Designing a Minibinder Against a Soluble Bacterial P-type ATPase

How does a small protein grip a surface where greasy side chains, charged groups and exposed backbone lie side by side? Nonpolar groups need snug cover, while polar groups that give up water need new partners. This site on a soluble bacterial P-type ATPase poses that problem to a 91-residue helical minibinder.

The target sequence is: MIEVEISGMPKVSLKHLVLDYNGTIAVNGVLIEGVKERLEKLSVLLDVHVLTADTYGSVHEECKGIKVSVHVIGKEAQDREKLTFIESLKSEYCVAIGNGRNDALMLSSAVLGFAIVQEEGMSAKAFASCDILFTSINDALDALLNPNRLIATLRN

The starting binder is: SLNGLIFSPEFKALLRQLVKEGEENNEELMLKKMDEILQQFLGVLEAFKRERKAAGKEEETPEEMAARIAEQNKLMAPIAQAGLDRFRASQ

Predicted complex (target, then binder):
């Protein structure tokens, strides 16, 4: 659990980290450098969930040795499946990270939505639906590992 | 140091309004305008990052970070408003 306390705002209590896979933590089914180490540290603090269609068939091998839950989703209505998943965990305890059009609903629903702009780009709907934009997945994960940075960010 | 930015309520509202109006009227033009806003946002973020590195101030106190984020948001709301205005002028 990570607690974020902002002066003059209700305390936010994060229990779940919900991650899109390709375009967010992975490129072509392979984890981005530095992500595995950060997820290992975050899994001590949060329940970590990876949502993926698993197009490359690689997610379980890439995440081997990390305490993460992999959730394979269907190829249709992915935006609604991701939203339903966030709601099943109670959105007020979730931070969600994504970059695609099918992430917009979960980013908007989670108490904190992070959008990532990397080589694969980011959809306009994810951009409009997030609370915080990062240009590196590792910077987004580091913000959760060092919540004092996040406290200052949320005070604006 | 945080290399991301919280959207101000004003900036977020402008982006959501542009998406709403685009879905109702012209999704292709809306996506183009959103990308233009995003590229200007990335330019602002990178310029601040470069300035801090050149000044040897890559480490920030929470107060310095909050001030930088507030300054970044002051620049971004007019950019989002201009994007929405240009979209509307094309309708």
């Amino acid at each position: 659990m990570i607690e974020v306390e902002i002066s003059g705002m209700p305390k936010v209590s994060l229990k779940h980290l919900v991650l899109d896979y390709n375009g967010t933590i992975a490129v072509n089914g392979v984890l981005i450098e530095g992500v595995k180490e950060r997820l290992e540290k975050l899994s001590v603090l949060l329940d970590v969930h990876v949502l993926t269609a698993d197009t490359y068939g690689s997610v379980h091998e890439e995440c081997k040795g990390i305490k993460v839950s992999v959730h394979v989703i269907g190829k249709e209505a992915q935006d609604r499946e991701k939203l339903t998943f966030i709601e099943s965990l109670k959105s007020e305890y979730c931070v969600a990270i994504g970059n695609g059009r099918n992430d917009a609903l979960m980013l908007s629903s989670a108490v904190l939505g992070f959008a990532i702009v990397q080589e694969e780009g980011m959809s306009a709907k994810a951009f409009a639906s997030c609370d915080i934009l990062f240009t590196s997945i590792n910077d987004a994960l580091d913000a959760l590992l060092n919540p004092n940075r996040l406290i200052a960010t949320l005070r604006n | 140091s945080l290399n991301g930015l919280i959207f101000s309520p004003e900036f977020k509202a402008l982006l959501r309004q542009l998406v709403k109006e685009g879905e109702e009227n012209n999704e292709e033009l809306m996506l183009k305008k959103m990308d233009e806003i995003l590229q200007q946002f990335l330019g602002v973020l990178e310029a601040f990052k470069r300035e801090r590195k050149a000044a040897g101030k890559e480490e920030e106190t929470p107060e310095e970070m909050a001030a930088r984020i507030a300054e970044q948001n002051k620049l971004m709301a007019p950019i989002a408003q201009a994007g929405l205005d240009r979209f509307r002028a094309s309708q």

All structures and binding outcomes here are computed, not measured. Each step makes substitutions in the best design so far, which changes only when a variant ranks above it. Target residues are always marked as such, and all others are the binder's.

Step 1. True or false: Asn3Ser + Arg16Phe is expected to outperform the starting design in binding the target.

Prediction: False, it underperforms. In the binder's opening loop, Asn3 rests against target Asp139, and serine makes a hydrogen bond there instead. In helix 1, Arg16 hydrogen-bonds to target Ser108, which a phenylalanine side chain cannot do, and the ring only grazes target Ala128. The binder also shifts, and Met65 leaves target Arg149. These losses may outweigh the new bond.

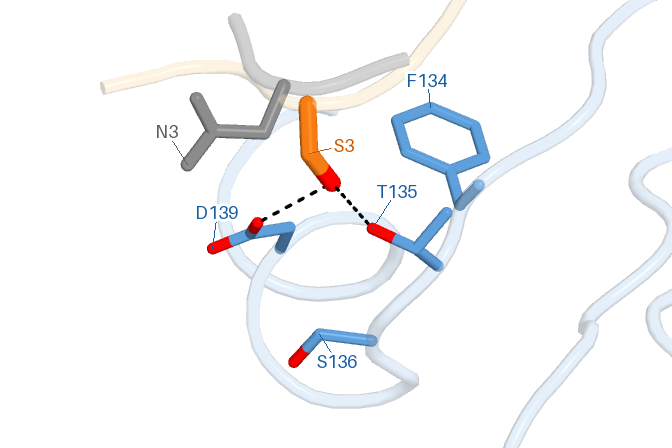
Asn3Ser, with the old side chain in gray, the new one in orange, and target Phe134, Thr135, Ser136 and Asp139 in blue. Each close-up shows one of several predicted models, with close polar atoms joined by dashes; some don't hold up in repeat predictions, and the text doesn't count them.

Step 2. A quick check on Phe7His + Lys12Glu: gain, loss, or wash?

Prediction: A large loss. Loop residue Phe7 lies against target Phe127, Cys130 and Leu133, and its backbone hydrogen-bonds to that of target Asp131. Lys12, in helix 1, forms a salt bridge with the same aspartate. The variant cannot be placed reliably, so its contacts are unknown. Plausibly, histidine is too polar for the patch, glutamate repels the aspartate, or both.

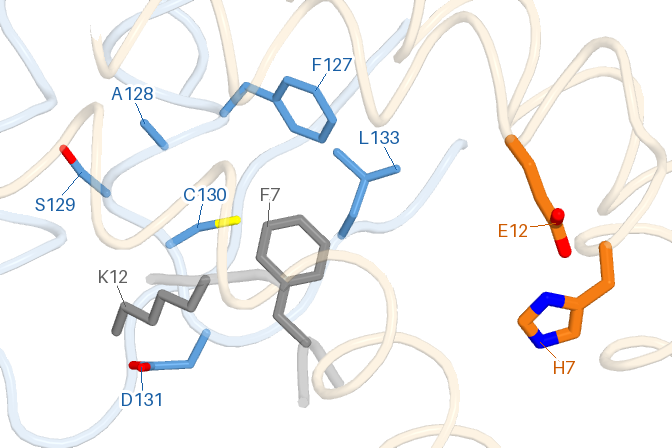
Phe7His + Lys12Glu laid onto the earlier design's pose, beside target Phe127, Cys130, Asp131 and Leu133.

Step 3. For predicted binding, is Asn3Gln + Ile37Phe an upgrade or a downgrade?

Prediction: A steep downgrade. Gln3 keeps the loop's contact with target Asp139. In helix 2, Ile37 presses on target Phe127, but the larger phenylalanine hardly meets it. Arg16 also loses its bond to target Ser108, and Glu27 its salt bridge with target Arg101. A poorly fitting ring at position 37 is the likelier cause, since extra bulk helps only where there is room.

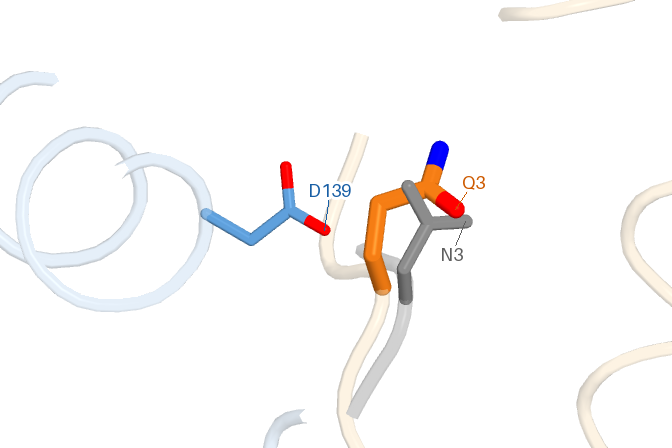
Asn3Gln beside target Asp139.

Step 4. True or false: Met34Ala + Phe41Leu is expected to bind better than the best design so far.

Prediction: True, and it is carried forward. Both positions are in helix 2. Met34 covers target Ala124, Phe127 and Ala128, whereas alanine only brushes the first two. Phe41 leans on target Leu133, but Leu41 turns to target Phe127, and Leu38 picks up target Leu133. The smaller, more flexible leucine may let the helix settle, though this pair cannot separate the two effects.

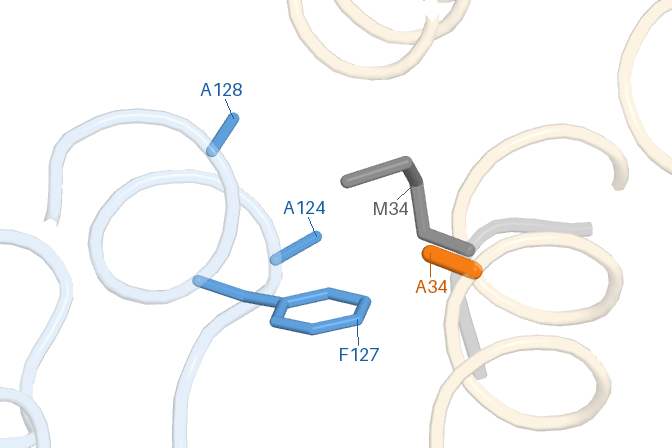
Met34Ala beside target Ala124, Phe127 and Ala128.

Step 5. Is Glu27Ile + Leu41Arg a gain, a loss, or a wash?

Prediction: A large loss. Glu27, in helix 2, has no stable partner in this design, and isoleucine reaches target Ala124 and Phe127. Arg41, however, gives up leucine's hold on target Phe127 and finds no replacement. The binder shifts, bringing Leu31 and Ala34 onto that ring but pulling Ile37 off it, Leu38 off target Met122, and Glu23 out of its salt bridge with target Lys125. A charge probably suits this nonpolar face poorly.

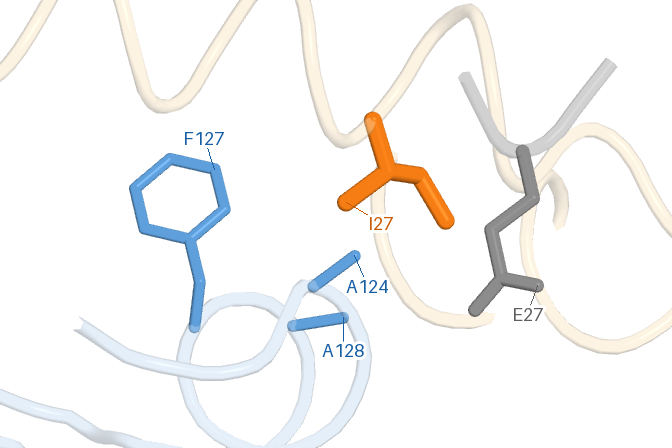
Glu27Ile with the old binder laid onto the new pose, beside target Ala124, Phe127 and Ala128.

Step 6. Is Leu5Ala + Leu38Tyr an upgrade or a downgrade for modelled binding?

Prediction: A major downgrade. Ala5 keeps the loop's backbone hydrogen bond to target Leu133. In helix 2, Leu38 fits among target Met122, Phe127 and Leu133, while tyrosine leaves them for target Val117. Leu41 picks up target Leu133, apparently without making up the difference. Tyrosine may be too big for that space, although trimming Leu5 could also contribute.

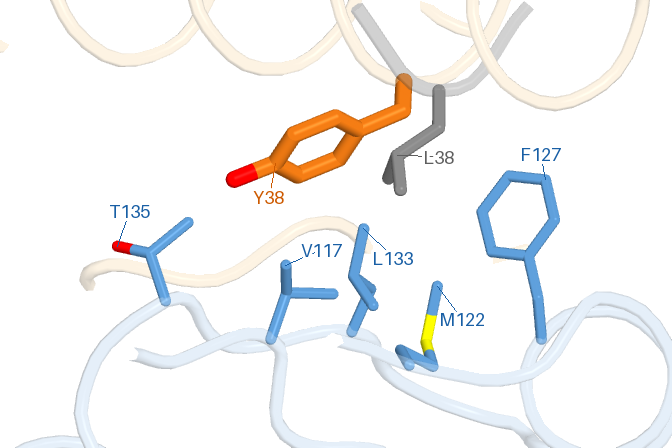
Leu38Tyr beside target Val117, Met122, Phe127 and Leu133.

Step 7. True or false: Arg16Lys + Met65Glu should beat the best design so far in computed binding.

Prediction: False, the two roughly tie, and the variant is not kept. Arg16 here only skims target Ser108 and Ala128, and lysine does likewise with the same charge. In helix 3, Met65 lies along target Arg149, while glutamate makes only glancing contact with target Arg149 and Thr153. Leu38 also loses target Leu133. Placing opposite charges near each other does not guarantee a salt bridge.

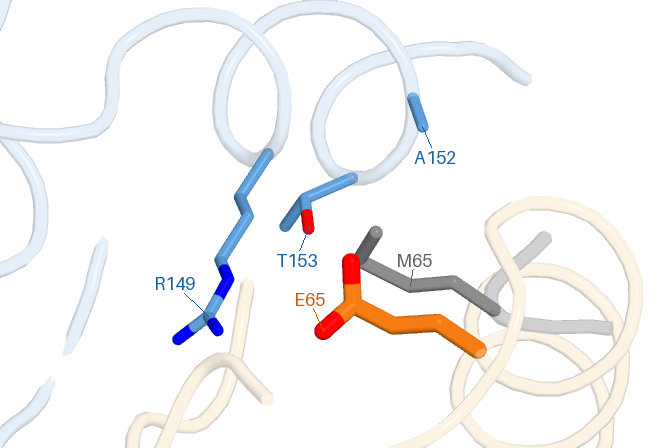
Met65Glu beside target Arg149, Ala152 and Thr153.

Step 8. A quick check on Leu41Phe + Leu45Gln: gain, loss, or wash?

Prediction: A heavy loss. Position 41 swings from target Phe127 back to target Leu133, and Leu38 loses that partner, reversing the rearrangement of step 4. Farther along helix 2, Leu45 just reaches target Thr135, and glutamine makes no lasting contact. The ring may crowd Leu38, though a polar residue at 45 could carry its own cost.

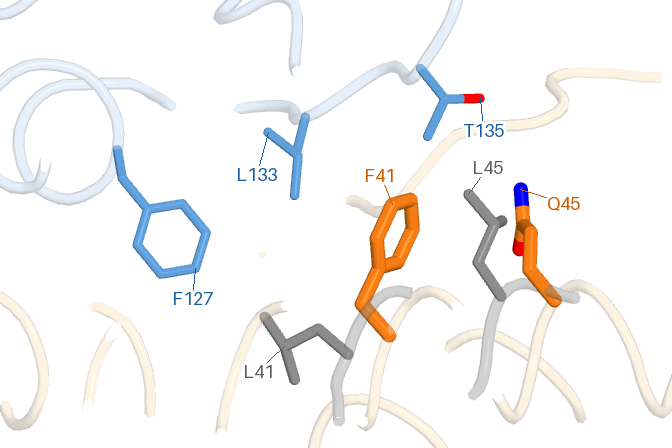
Leu41Phe + Leu45Gln beside target Phe127, Leu133 and Thr135.

Step 9. For predicted binding, is Phe7Met + Leu45Ala an upgrade or a downgrade?

Prediction: A severe downgrade. No dependable binding pose emerges. Leu45 has only its light touch on target Thr135 to lose, whereas Phe7 nestles among target Phe127, Cys130, Asp131 and Leu133. Together with step 2, this suggests that the spot wants a side chain both nonpolar and ring-shaped, and methionine supplies only the first quality.

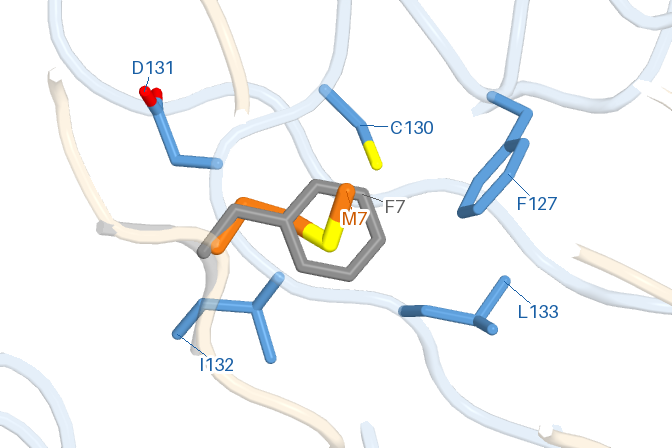
Phe7Met beside target Phe127, Cys130, Asp131 and Leu133.

Step 10. True or false: Leu5Val + Met65Glu is expected to bind better than the best design so far.

Prediction: False, it falls behind. Val5 keeps the backbone bond to target Leu133. As in step 7, Glu65 loosens the contact with target Arg149, and Leu38 loses target Leu133. Because that earlier variant ties, suspicion falls on valine. It branches closer to the backbone than leucine, but the contacts do not explain the drop.

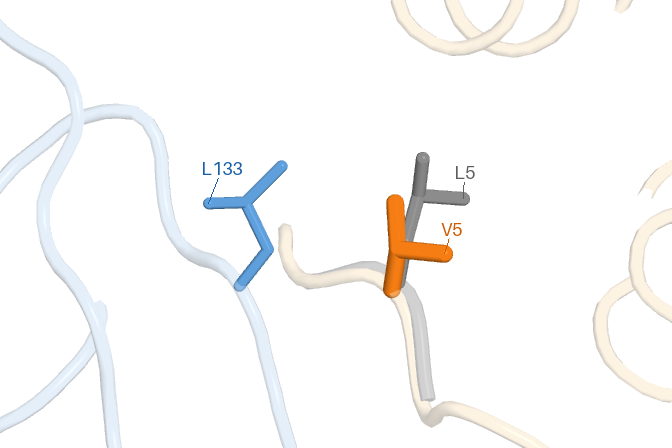
Leu5Val beside target Leu133.

Step 11. Gly4Ala + Ala34Met: gain, loss, or wash?

Prediction: A gain, and this becomes the best design so far. In the loop, Gly4 only skirts target Ile132, Leu133 and Phe134, while alanine's methyl group settles on target Phe134. Restored Met34 again spans target Ala124, Phe127 and Ala128, a surface that alanine scarcely reaches. Pro9 gains target Asn156 and Met65 gains target Ile151, though Asn3 slips off target Asp139. Both substitutions add nonpolar contact, so either or both may help.

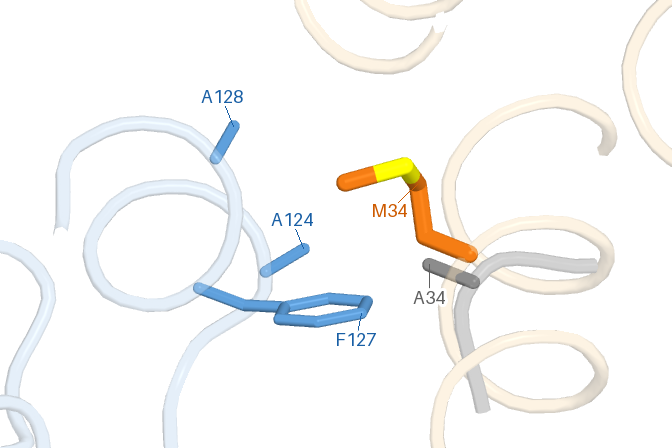
Ala34Met beside target Ala124, Phe127 and Ala128.

Step 12. Is Phe7Lys + Leu45Tyr an upgrade or a downgrade for modelled binding?

Prediction: A sharp downgrade. The binder adopts a different pose. Tyr45 sits more fully on target Thr135 than leucine does, but Lys7 keeps none of phenylalanine's contacts, not even the backbone bond to target Asp131. Burying a charge is costly, which may keep lysine out of the ring's place.

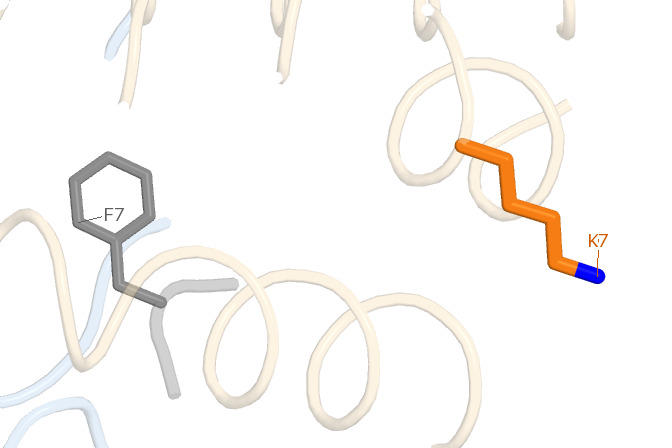
Phe7Lys with the old binder laid onto the new pose and no target residue near enough to draw.

Step 13. True or false: Leu2Ala + Leu41Phe should outperform the best design so far in computed binding.

Prediction: False, it trails by a wide margin. Loop residue Leu2 rests on target Phe134 and Arg149, and the shorter alanine holds neither. Phe41 meets target Phe127, as leucine does. Ile6 and Ile69 gain target Thr153, while Met65 loses target Ile151. Unfastening the loop's tip is a plausible cost, but Phe41 may share the blame.

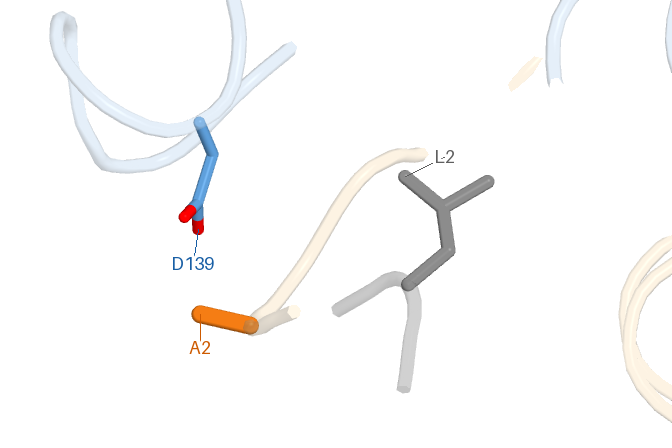
Leu2Ala with the old binder laid onto the new pose, shown with target Asp139.

Step 14. A quick check on Leu41Phe + Arg52Leu: gain, loss, or wash?

Prediction: A large loss. Position 41 stays on target Phe127, and position 52 in helix 2 has no consistent target contact either way. Pro9 loses target Asn156, which hardly explains so big a drop. Every variant that restores Phe41 fares much worse, pointing to leucine as the better fit, although that substitution never comes alone.

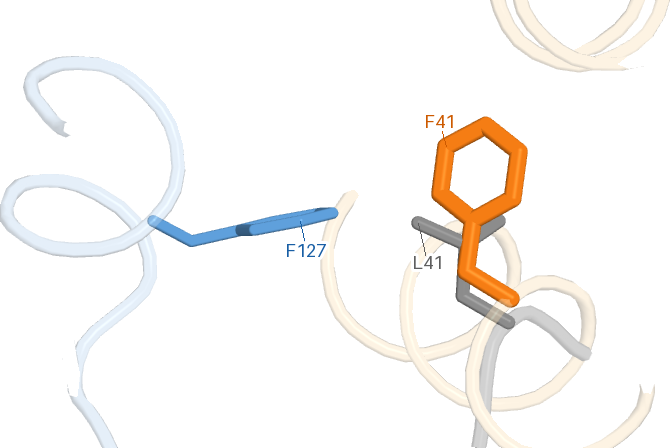
Leu41Phe beside target Phe127.

Step 15. For predicted binding, is Glu23Asn + Ile37Val an upgrade or a downgrade?

Prediction: A downgrade. In helix 1, the shorter, neutral asparagine gives up Glu23's salt bridge with target Lys125. Val37 still touches target Phe127, with one carbon fewer than isoleucine. Asn3 gains hydrogen bonds to target Thr135 and Asp139, but Leu2, Pro9 and Met65 lose target Phe134, Asn156 and Ile151, respectively. The missing charge pair and looser packing may both matter.

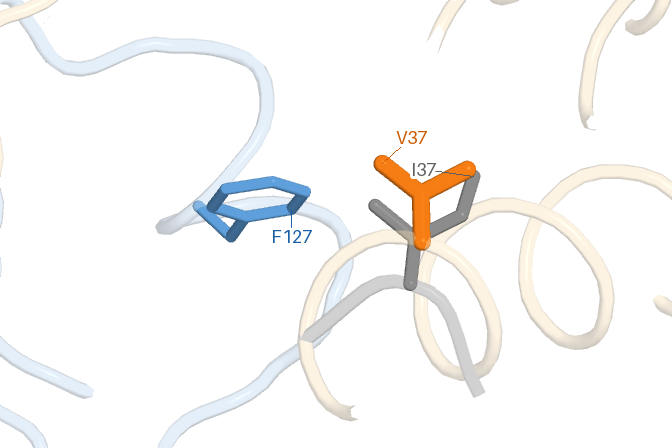
Ile37Val beside target Phe127.

Step 16. True or false: Asn3Ser + Leu5Phe is expected to bind better than the best design so far.

Prediction: False, it underperforms. Asn3 makes only faint contacts, whereas Ser3 hydrogen-bonds to target Asp139 and, through its backbone, to target Thr135. Phe5 keeps the backbone bond to target Leu133 but loses leucine's packing against it. Ile6, Arg16 and Glu27 gain contacts, while Leu2, Pro9 and Met65 suffer the same losses as in step 15. New polar bonds seem not to repay lost packing, perhaps because water already satisfies those groups.

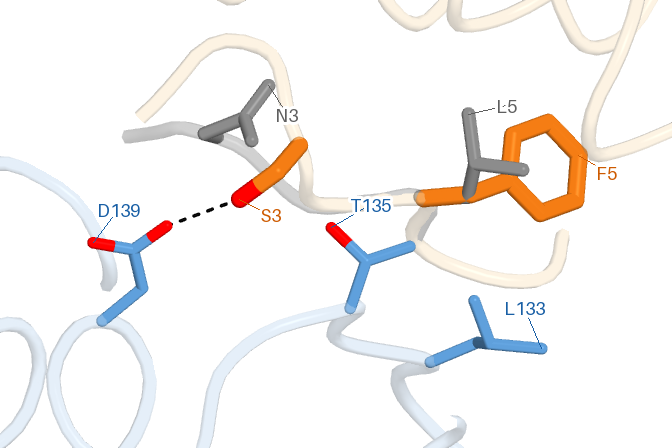
Asn3Ser + Leu5Phe beside target Leu133, Thr135 and Asp139.

The best design overall comes from step 11. With Met34 restored, it differs from the start by Gly4Ala + Phe41Leu. It is predicted to bind far better than the start, and its interface is modelled with confidence.

Its sequence is: SLNALIFSPEFKALLRQLVKEGEENNEELMLKKMDEILQQLLGVLEAFKRERKAAGKEEETPEEMAARIAEQNKLMAPIAQAGLDRFRASQ

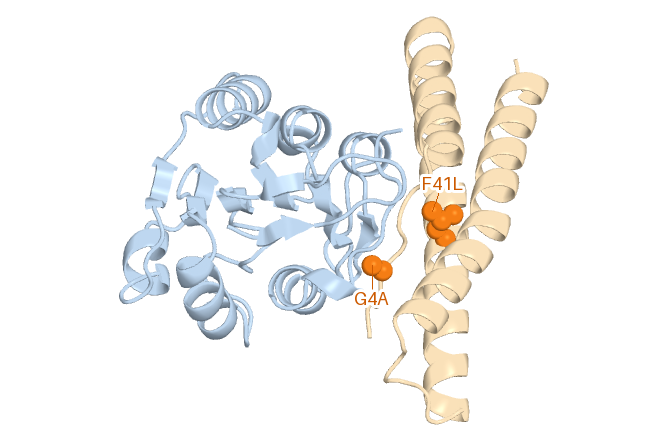
The whole final complex, with the target in pale blue, the binder in pale orange, and the Gly4Ala and Phe41Leu side chains as orange spheres.

What, then, does this target want? The predictions favor close nonpolar cover around target Phe127, supplied by Phe7, Phe11, Leu15, Met34, Ile37, Leu38 and Leu41. They prefer phenylalanine at 7 and medium-sized aliphatic side chains at 37, 38 and 41. They also favor an opening loop that pairs with the target's backbone through Leu5 and Phe7, sets Leu2 and the small Ala4 on target Phe134, and lays Ile6 against target Ile132 and Leu154. Positive Lys12 and negative Glu23 complete the interface with salt bridges to target Asp131 and Lys125.

Since the substitutions come in pairs, single-position lessons remain inferences. With that caution, the predictions argue against replacing Phe7 or Leu5, shortening Leu2, putting aromatic rings at 37, 38 or 41, adding charge at 41, and breaking either salt bridge. They favor keeping well-fitted packing over trading it for extra hydrogen bonds.